# Editing a nanobody against epoxyqueuosine reductase QueH

A glutamine on one helix of the target, epoxyqueuosine reductase QueH, is where all three CDR loops of the starting nanobody meet. Around it lies a largely helical surface that mixes aliphatic side chains with glutamates and lysines.

Target sequence: MVKNQEKMLLHTCCAPCAIFVVQQLVEHYDLTIFFYNPNIQPDQEYQKRKAEVVNWAQKINIKIVESDYDVASWQQIINGHEDDHEGGGRCSLCFQLRLSKTAEYAQQHNYDIFTTTMSISPHKNAVVLNGIGEQASKEWQIKYLPADWKKQDGFKKAVVLSKEANFYRQDYCGCLYSLQESKSRRTLKEKYEII

Starting nanobody: QVQLQESGGGLVQAGGSLRLSCKASGIPSNIKTMTWYRQAPGKERELVALIFFEDRTYTVDSVKGRFTISRDNVQNTVYLEMNNLKPEDTAVYYCNAFSFRRRQAYWGQGTQVTVSS

Co-folded model of the target and the binder:
């Protein structure tokens, strides 16, 4: 029985990226999933990913907060960066938006600490993500747990768990600009999974 | 009015050095994340370097060891020290600031760097 554990808000991009991370955290924290991903488009893809996270969280009895789908805010921030390579400048701005919102919510709703599933992805730089998370921690005065979830084969383990759970297999990070880039790469890198 | 003003660009021979500056005005003095980007003609804009709270930094592999980002909080200015410049570093360099409280991004107009072989 978990008691007296810190309340953690876990920013979650999708069920495949979260399943391994939740396993690492659930015995140490009173965990709540925070779904805030205005970058996911089109709306049908957003609803599909959100529904999967919600259904999965219910099955494993983990609390979930569904935040805004404020696409307009995301579009304003990445304006002029539509053609940036994945993992570059557009993604850095996207991370800053999502982690700032997570830290704000955590502070306003009396969470003790926050973190993110995003560093499970081989396409997302953990140094950049953790720098942004620590910046958000200072701005909102809320603790941040830095992590690189892909270490010690974390990405492979997430893939295995995702297949066992029969999760929807995503082929791009969720934004339409990364989708265009992903399709160009897929014929050359068939094993490549984008989260 | 919010402004980011880049300066320090110019023409330099390969192997040379330049120091870019980005002075912020009209933005809260505690801007926490500052970023340098660059865009070569006909190419996509790319991330170059970021600086976070307490001067923690990240620099992309293509310029690592040659470029250094730094900050002067008194002057509200961010720098990009560029050494051992190569023709492929030729680009317009842009400064960006992200406000975590406002969740807004601000951009400068850019400064041209041209590296001749």
């Amino acid at each position: 029985m978990v008691k007296n554990q810190e309340k953690m808000l876990l920013h979650t991009c999708c069920a495949p990226c979260a399943i391994f991370v939740v396993q690492q955290l659930v015995e140490h924290y009173d965990l709540t999933i925070f779904f805030y991903n205005p970058n996911i488009q089109p709306d049908q893809e957003y609803q599909k990913r959100k529904a999967e996270v919600v259904n999965w969280a219910q099955k494993i009895n983990i609390k979930i907060v569904e935040s805004d789908y404020d696409v307009a805010s995301w579009q304003q921030i990445i304006n002029g960066h539509e053609d940036d390579h994945e993992g570059g400048g557009r993604c850095s701005l996207c991370f800053q938006l999502r982690l700032s919102k997570t830290a704000e919510y955590a502070q306003q709703h009396n969470y003790d600490i926050f973190t993110t599933t995003m560093s499970i992805s081989p396409h997302k730089n953990a140094v950049v993500l953790n720098g942004i998370g620590e910046q958000a921690s200072k701005e909102w005065q809320i603790k941040y747990l830095p992590a690189d979830w892909k270490k010690q084969d974390g990405f492979k383990k997430a893939v295995v768990l995702s297949k066992e759970a029969n999760f929807y297999r995503q082929d791009y990070c969720g934004c339409l600009y990364s989708l265009q880039e992903s399709k160009s790469r897929r014929t050359l890198k068939e094993k490549y999974e984008i989260i | 009015q919010v402004q980011l003003q880049e300066s320090g660009g110019g023409l330099v021979q390969a192997g040379g050095s330049l120091r870019l500056s980005c002075k912020a005005s009209g933005i809260p003095s505690n801007i926490k994340t500052m970023t340098w980007y660059r865009q070569a003609p006909g190419k996509e804009r790319e991330l170059v370097a970021l600086i976070f709270f307490e001067d923690r930094t990240y620099t992309v592999d293509s310029v690592k060891g040659r470029f250094t980002i730094s900050r002067d909080n008194v002057q509200n200015t961010v720098y990009l020290e560029m050494n051992n410049l190569k023709p492929e570093d030729t680009a317009v360099y842009y400064c960006n600031a992200f406000s975590f409280r406002r969740r807004q991004a601000y951009w400068g107009q850019g400064t041209q760097v041209t590296v001749s072989s």

Every structure and outcome here is computed, not measured, with each effect judged from a predicted interface. Numbering runs sequentially along each chain and follows no antibody scheme. Each step edits the parent, meaning the best design so far.

## Step 1: K32N+F98S

In the K32N+F98S variant, predicted recognition of the target is far poorer. In the parent, CDR1's K32 forms a salt bridge with target E139, while CDR3's F98 rests against target I77, Q96 and L97. The variant cannot be placed reliably. A small polar serine would plausibly leave that greasy patch uncovered, though this step cannot separate the two edits. Neither is kept.

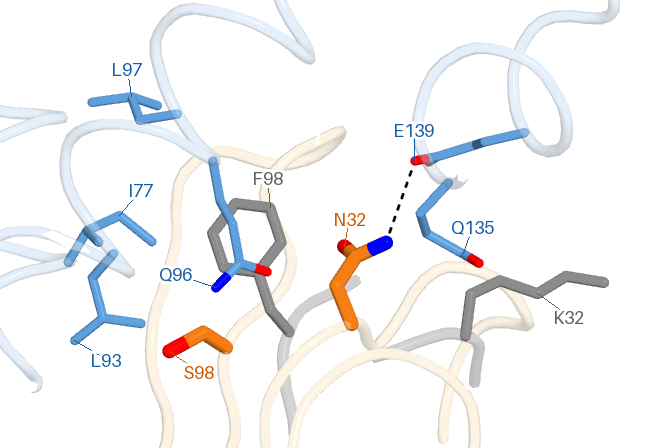
F98S and K32N near target I77, L97, Q135 and E139, with old side chains gray, new ones orange and target residues blue. These views use one predicted model apiece and draw its polar contacts as dashes; only those that persist from model to model count as bonds in the text.

## Step 2: F52Y+Y58G

The F52Y+Y58G variant's affinity is estimated to be far lower than the parent's. Both positions are in CDR2: F52 lies against target G131 and I132, and Y58 covers target V127 and V128 while hydrogen bonding to N125. No dependable complex emerges. Glycine removes an entire ring and tyrosine brings a hydroxyl to a nonpolar contact, so either could hurt. The parent stays.

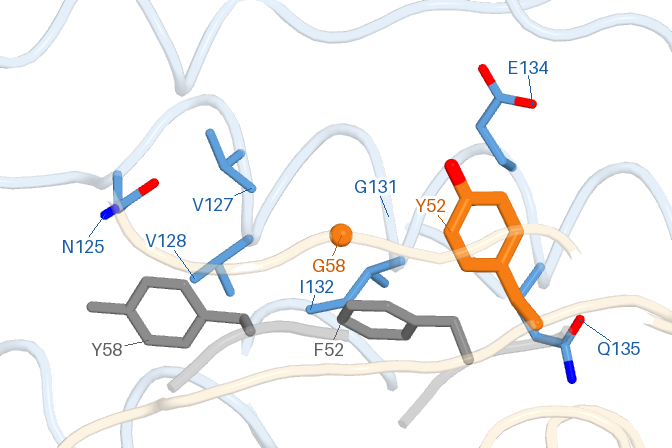
F52Y and Y58G with target N125, V127, V128, G131 and I132.

## Step 3: K32Q+R103Y

Where K32Q+R103Y is made, predicted affinity is roughly preserved. Q32 gives up the salt bridge to target E139. In CDR3, Y103 trades arginine's salt bridge with target E104 for hydrogen bonds to E104 and the S100 backbone, and removes a positive charge from beside target K101. Framework Y37 also loses its hydrogen bond to target G89. Gains and losses may cancel, and the parent is retained.

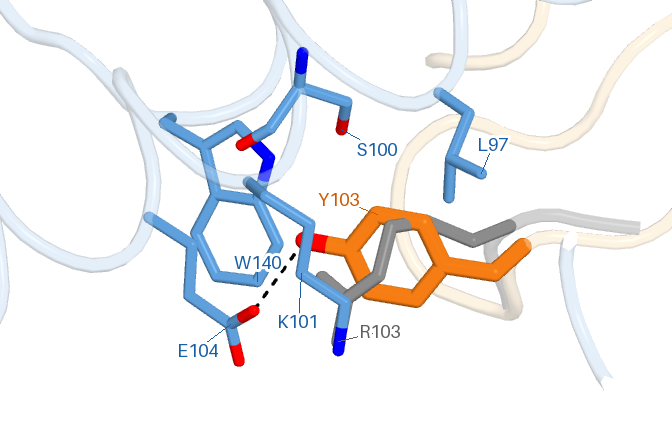
R103Y beside target L97, S100, K101 and E104.

## Step 4: F98V+R103V

Judged against the parent, F98V+R103V confers greatly diminished binding in the prediction. The variant's placement is too uncertain to read contacts from. Valine is hydrophobic but short, so it probably cannot span target I77 and L97 as F98 does, and it cannot replace R103's charge pairing with target E104. Both edits are dropped.

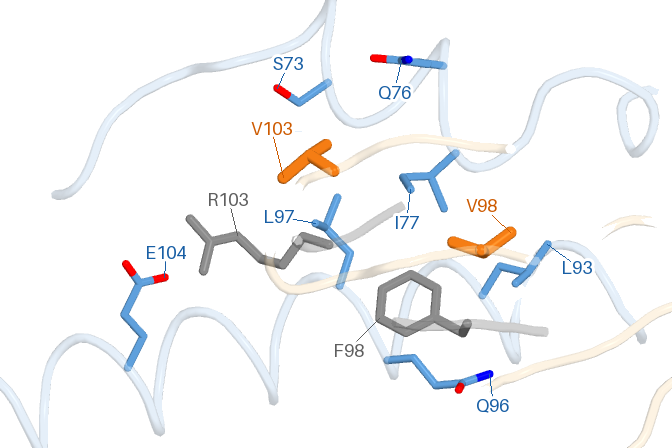
R103V and F98V with target I77, Q96, L97 and E104.

## Step 5: F98I+F100I

In the F98I+F100I variant, modelled recognition is much poorer, with no trustworthy binding geometry. The parent's F100, in CDR3, reaches from target Q96 and S100 across to I132, Q135, A136 and E139. Isoleucine keeps both edited positions greasy, which suggests that ring shape or reach matters at one or both. The parent stands.

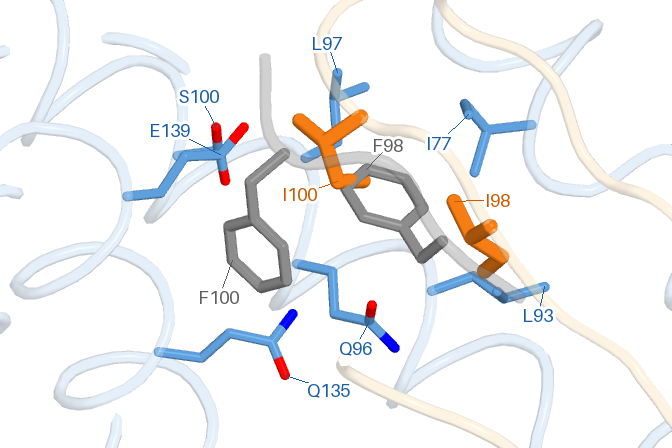
F100I and F98I among target I77, Q96, L97, S100, Q135 and E139.

## Step 6: I31T+K32N

The I31T+K32N variant's affinity is estimated to be higher than the parent's. In CDR1, I31 has no stable target contact, and T31 only grazes target Q135 and E139. N32 just brushes target Q135, giving up lysine's salt bridge and backbone hydrogen bond. These contacts don't explain the gain, but the result points toward F98S as the likelier problem in step 1. This variant becomes the parent.

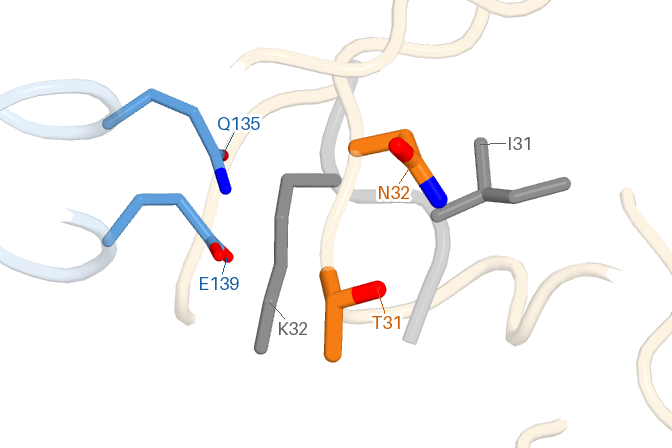
K32N and I31T next to target Q135 and E139.

## Step 7: N32K+R103L

Where N32K+R103L is made, predicted affinity falls steeply. K32 regains its salt bridge to target E139, while L103 still touches target L97 and S100 but loses K101 and the salt bridge to E104. One reading is that a polar partner for target E104 is worth more than the restored CDR1 charge pair, although the lysine may itself be unhelpful. Neither edit is kept.

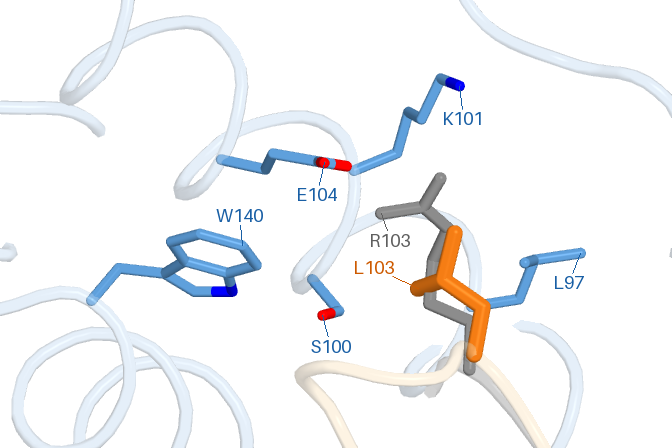
R103L with target L97, S100, K101 and E104.

## Step 8: R103Y+A105G

Against the parent, R103Y+A105G is predicted to diminish binding. Y103 hydrogen bonds to target S100, E104 and the K101 backbone, but G105 loses alanine's light touch on target I77 and L93. Binder F98 also leaves target L97, and binder Y37 loses its bond to target G89. Since R103Y is tolerated in step 3's pairing, glycine may be loosening CDR3. The parent is unchanged.

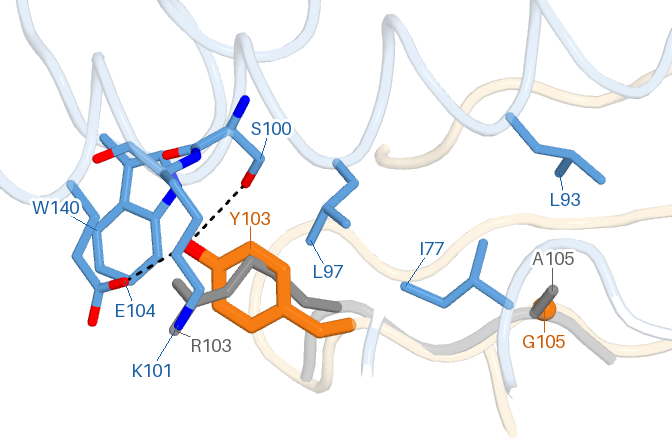
R103Y and A105G near target I77, L93, S100, K101 and E104.

## Step 9: F52Y+R103T

In the F52Y+R103T variant, computed recognition is far poorer, and the nanobody has no reliable placement. Threonine is uncharged and probably too short to reach target E104 as R103 does. F52Y, shared with step 2, may crowd the contact with target G131 and I132. Either could be responsible, and both are discarded.

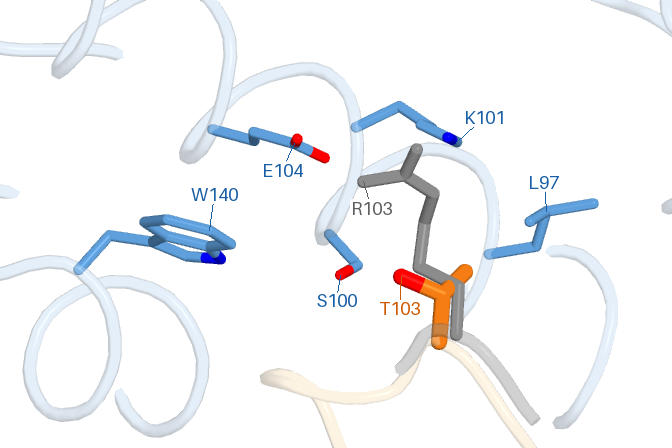
R103T alongside target L97, S100, K101 and E104.

## Step 10: F52Y+F98N

The F52Y+F98N variant's estimated affinity is far below the parent's. Its contacts cannot be read with confidence, but both edits add polarity where a phenylalanine meets hydrophobic surface: target I132 for position 52, and target I77 and L97 for position 98. F52Y looks suspect, yet each time it comes with another plausible culprit. The parent carries on.

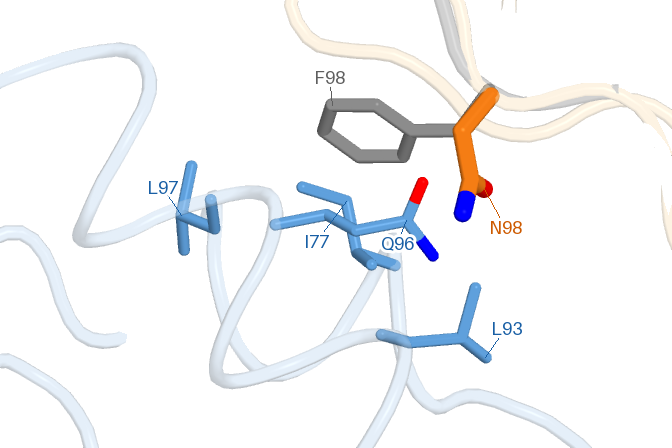
F98N, with the variant laid onto the parent's pose, beside target I77, L93, Q96 and L97.

## Step 11: T33V+R103H

Where T33V+R103H is made, predicted affinity climbs. In CDR1, V33 gives up threonine's hydrogen bond to target Q96 but nestles against both Q96 and Q135. H103 loses the salt bridge and the contact with target L97, and instead hydrogen bonds to target S100 and E104. A mostly neutral histidine may satisfy that glutamate without repelling target K101.

Nearby, binder F98 gains contact with target S100, and the binder's F100 backbone bonds to target W140. The credit belongs to the pair, and both edits enter the new parent.

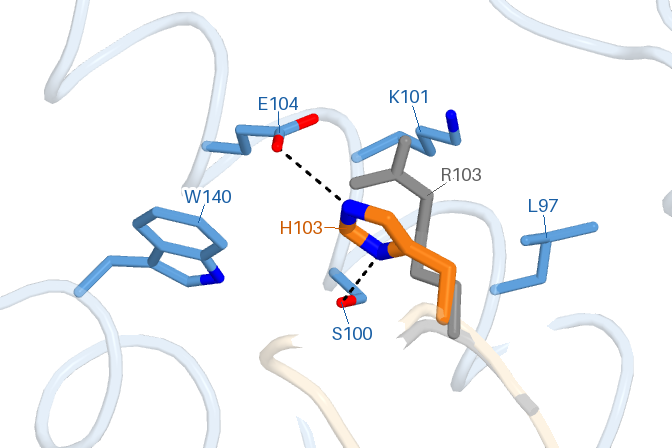
R103H with target L97, S100, K101, E104 and W140.

## Step 12: F53H+F100H

Judged against the parent, F53H+F100H confers essentially no change in predicted binding. In CDR2, H53 keeps phenylalanine's contacts with target Q135 and K138. H100 covers much the same surface as F100 and adds hydrogen bonds to target Q96 and the A136 backbone, but its backbone bond to target S100 goes, as does binder F98's contact there. Flat rings seem acceptable at both positions even when polar. The parent stays.

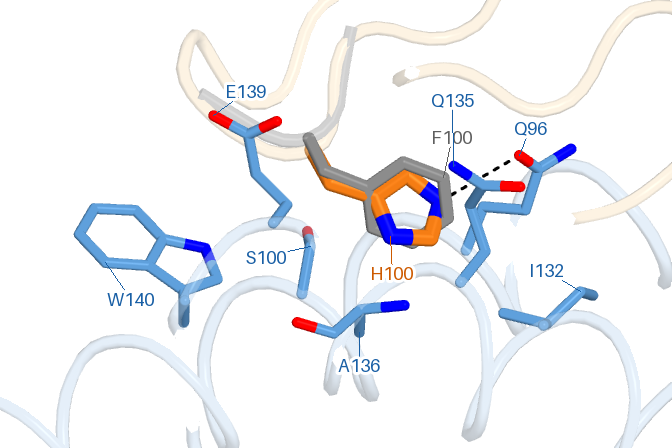
F100H among target Q96, S100, I132, Q135, A136 and E139.

## Step 13: N32A+F98W

In the N32A+F98W variant, recognition of the target is predicted to be better. A32, like asparagine, only skims target Q135. W98 holds target Q96, L97 and S100 and also reaches I77, which the current parent's F98 does not. The larger ring plausibly fills this patch better, though its effect is not isolated.

CDR1 contacts shift too: the backbone bond to target Q135 passes from T31 to N30, T31 settles against target E139, and V33 reaches target I132. Binder F100 loses contact with target Q96, and binder R101 loses its salt bridge to target E139. Both edits are carried forward.

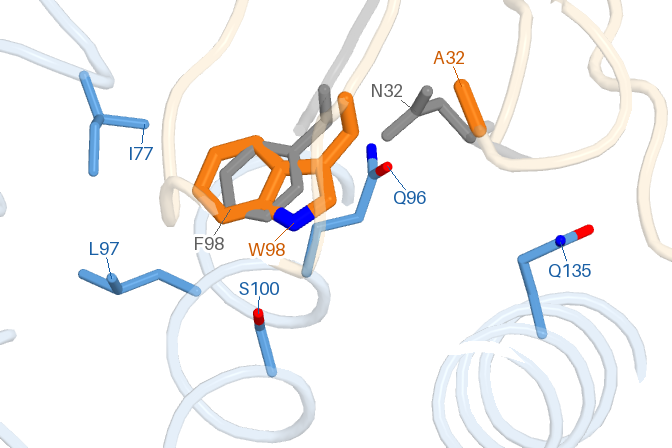
F98W and N32A with target I77, Q96, L97, S100 and Q135.

## Step 14: N30Q+T31H

The N30Q+T31H variant's affinity is estimated to be close to the parent's. Position 30 bonds to target Q135 through its backbone, which may be why the side chain swap matters little. H31 adds a hydrogen bond to target E139, while binder V33 loses touch with target I132, perhaps an even trade. The edits are not adopted.

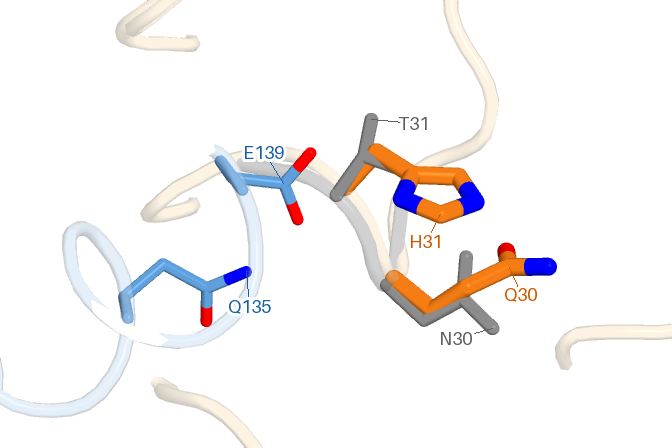
T31H and N30Q beside target Q135 and E139.

## Step 15: F53W+R56Q

With F53W+R56Q, modelled affinity holds about level. Q56 loses the CDR2 salt bridge to target E134 and finds no lasting replacement. W53 keeps the contacts with target Q135 and K138 and extends over E134. Either the bigger ring compensates or the salt bridge contributes little, as is common for exposed charge pairs. The parent is retained.

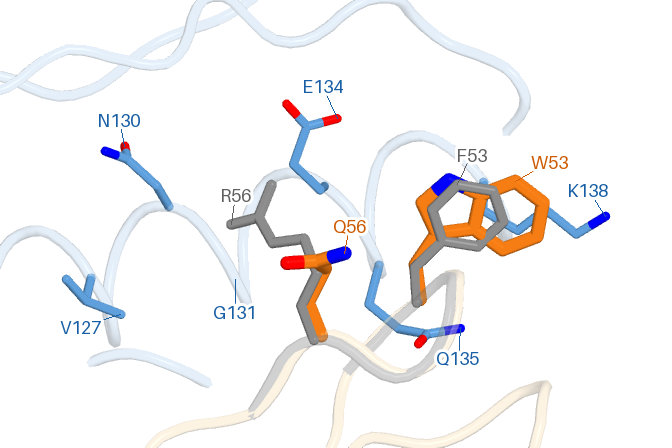
F53W and R56Q near target E134, Q135 and K138.

## Step 16: Y58R+H103L

Relative to the parent, Y58R+H103L is expected to weaken binding. R58 still lies along target V127 and V128 but loses N125. L103 stays against target S100 and K101 without histidine's hydrogen bonds to S100 and E104. Binder W98 gains a bond to target S100 as binder F100 loses one. The likely lesson is that nonpolar contact does not replace well-placed polar groups here. Neither edit is kept.

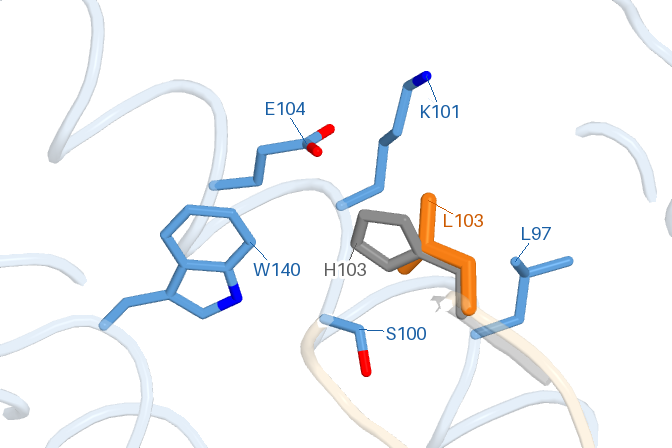
H103L with target L97, S100, K101 and E104.

## Step 17: F100L+H103N

In the F100L+H103N variant, predicted recognition is far poorer. L100 keeps its backbone bonds but no longer reaches target I132, which binder V33 also loses. N103 still bonds to target S100 but falls short of E104, and binder W98 exchanges target S100 for L93. Uncovering the isoleucine and leaving the glutamate unpartnered could both contribute. The parent stands.

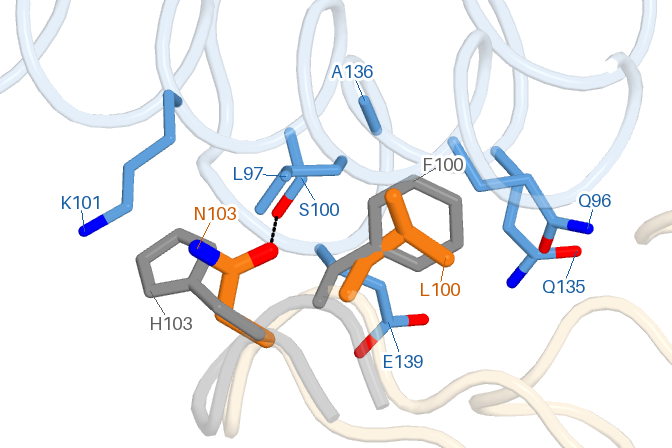
F100L and H103N among target S100, K101, Q135, A136 and E139.

## Step 18: F100Y+R101W

The F100Y+R101W variant's affinity is estimated to be lower than the parent's. Y100 hydrogen bonds to the backbone of target I132 but loses the nonpolar contact with that residue, along with its own backbone bond to target S100. In CDR3, W101 still leans on target W140 but lacks arginine's bond to the target E139 backbone. The hydroxyl may displace the ring, or the arginine may be missed. Both edits are dropped.

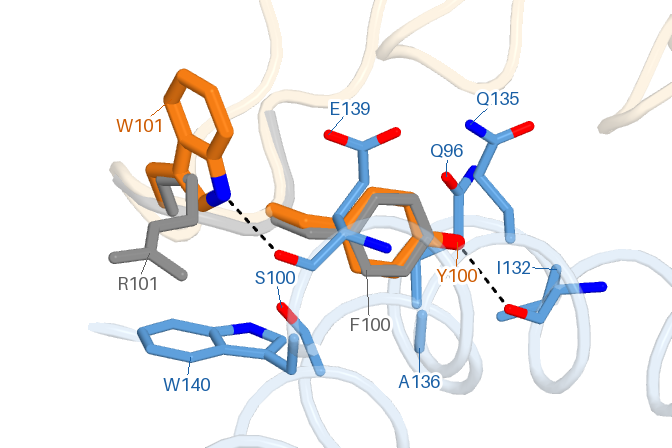
F100Y and R101W with target S100, I132, E139 and W140.

## The best design and what the target wants

The best design comes from step 13. It carries I31T+K32A+T33V+F98W+R103H relative to the start and is predicted to bind far better, with a confidently modelled interface.

Final nanobody: QVQLQESGGGLVQAGGSLRLSCKASGIPSNTAVMTWYRQAPGKERELVALIFFEDRTYTVDSVKGRFTISRDNVQNTVYLEMNNLKPEDTAVYYCNAWSFRRHQAYWGQGTQVTVSS

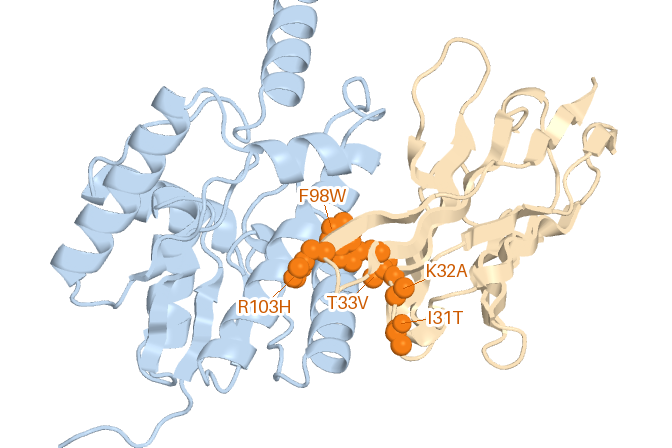
The whole final complex, with the target pale blue, the binder pale orange and side chains that differ from the start as orange spheres.

The predictions favor a CDR3 built around flat rings: tryptophan at 98 over target I77, Q96 and L97, and phenylalanine at 100 reaching target I132, with histidine tolerated there. At 103 they favor histidine, which hydrogen bonds to target S100 and E104 while bringing little charge near K101.

Around that core, the favored design keeps binder F52 against target G131, Y58 on target N125, V127 and V128, and R101 by target E139 and W140. Framework Y37, R45 and W107 gather around target H81, though no edit tests them. CDR1 does best with small, uncharged side chains at 31 to 33, position 53 accepts several rings, and the salt bridges from 32 and 56 appear dispensable.

Because the edits come in pairs, the cautions are inferences. The predictions disfavor small or aliphatic residues at 98, aliphatic ones at 100, side chains at 103 that cannot hydrogen bond to target E104, loss of the tyrosine at 58, and possibly an added hydroxyl at 52 or 100 or a glycine at 105.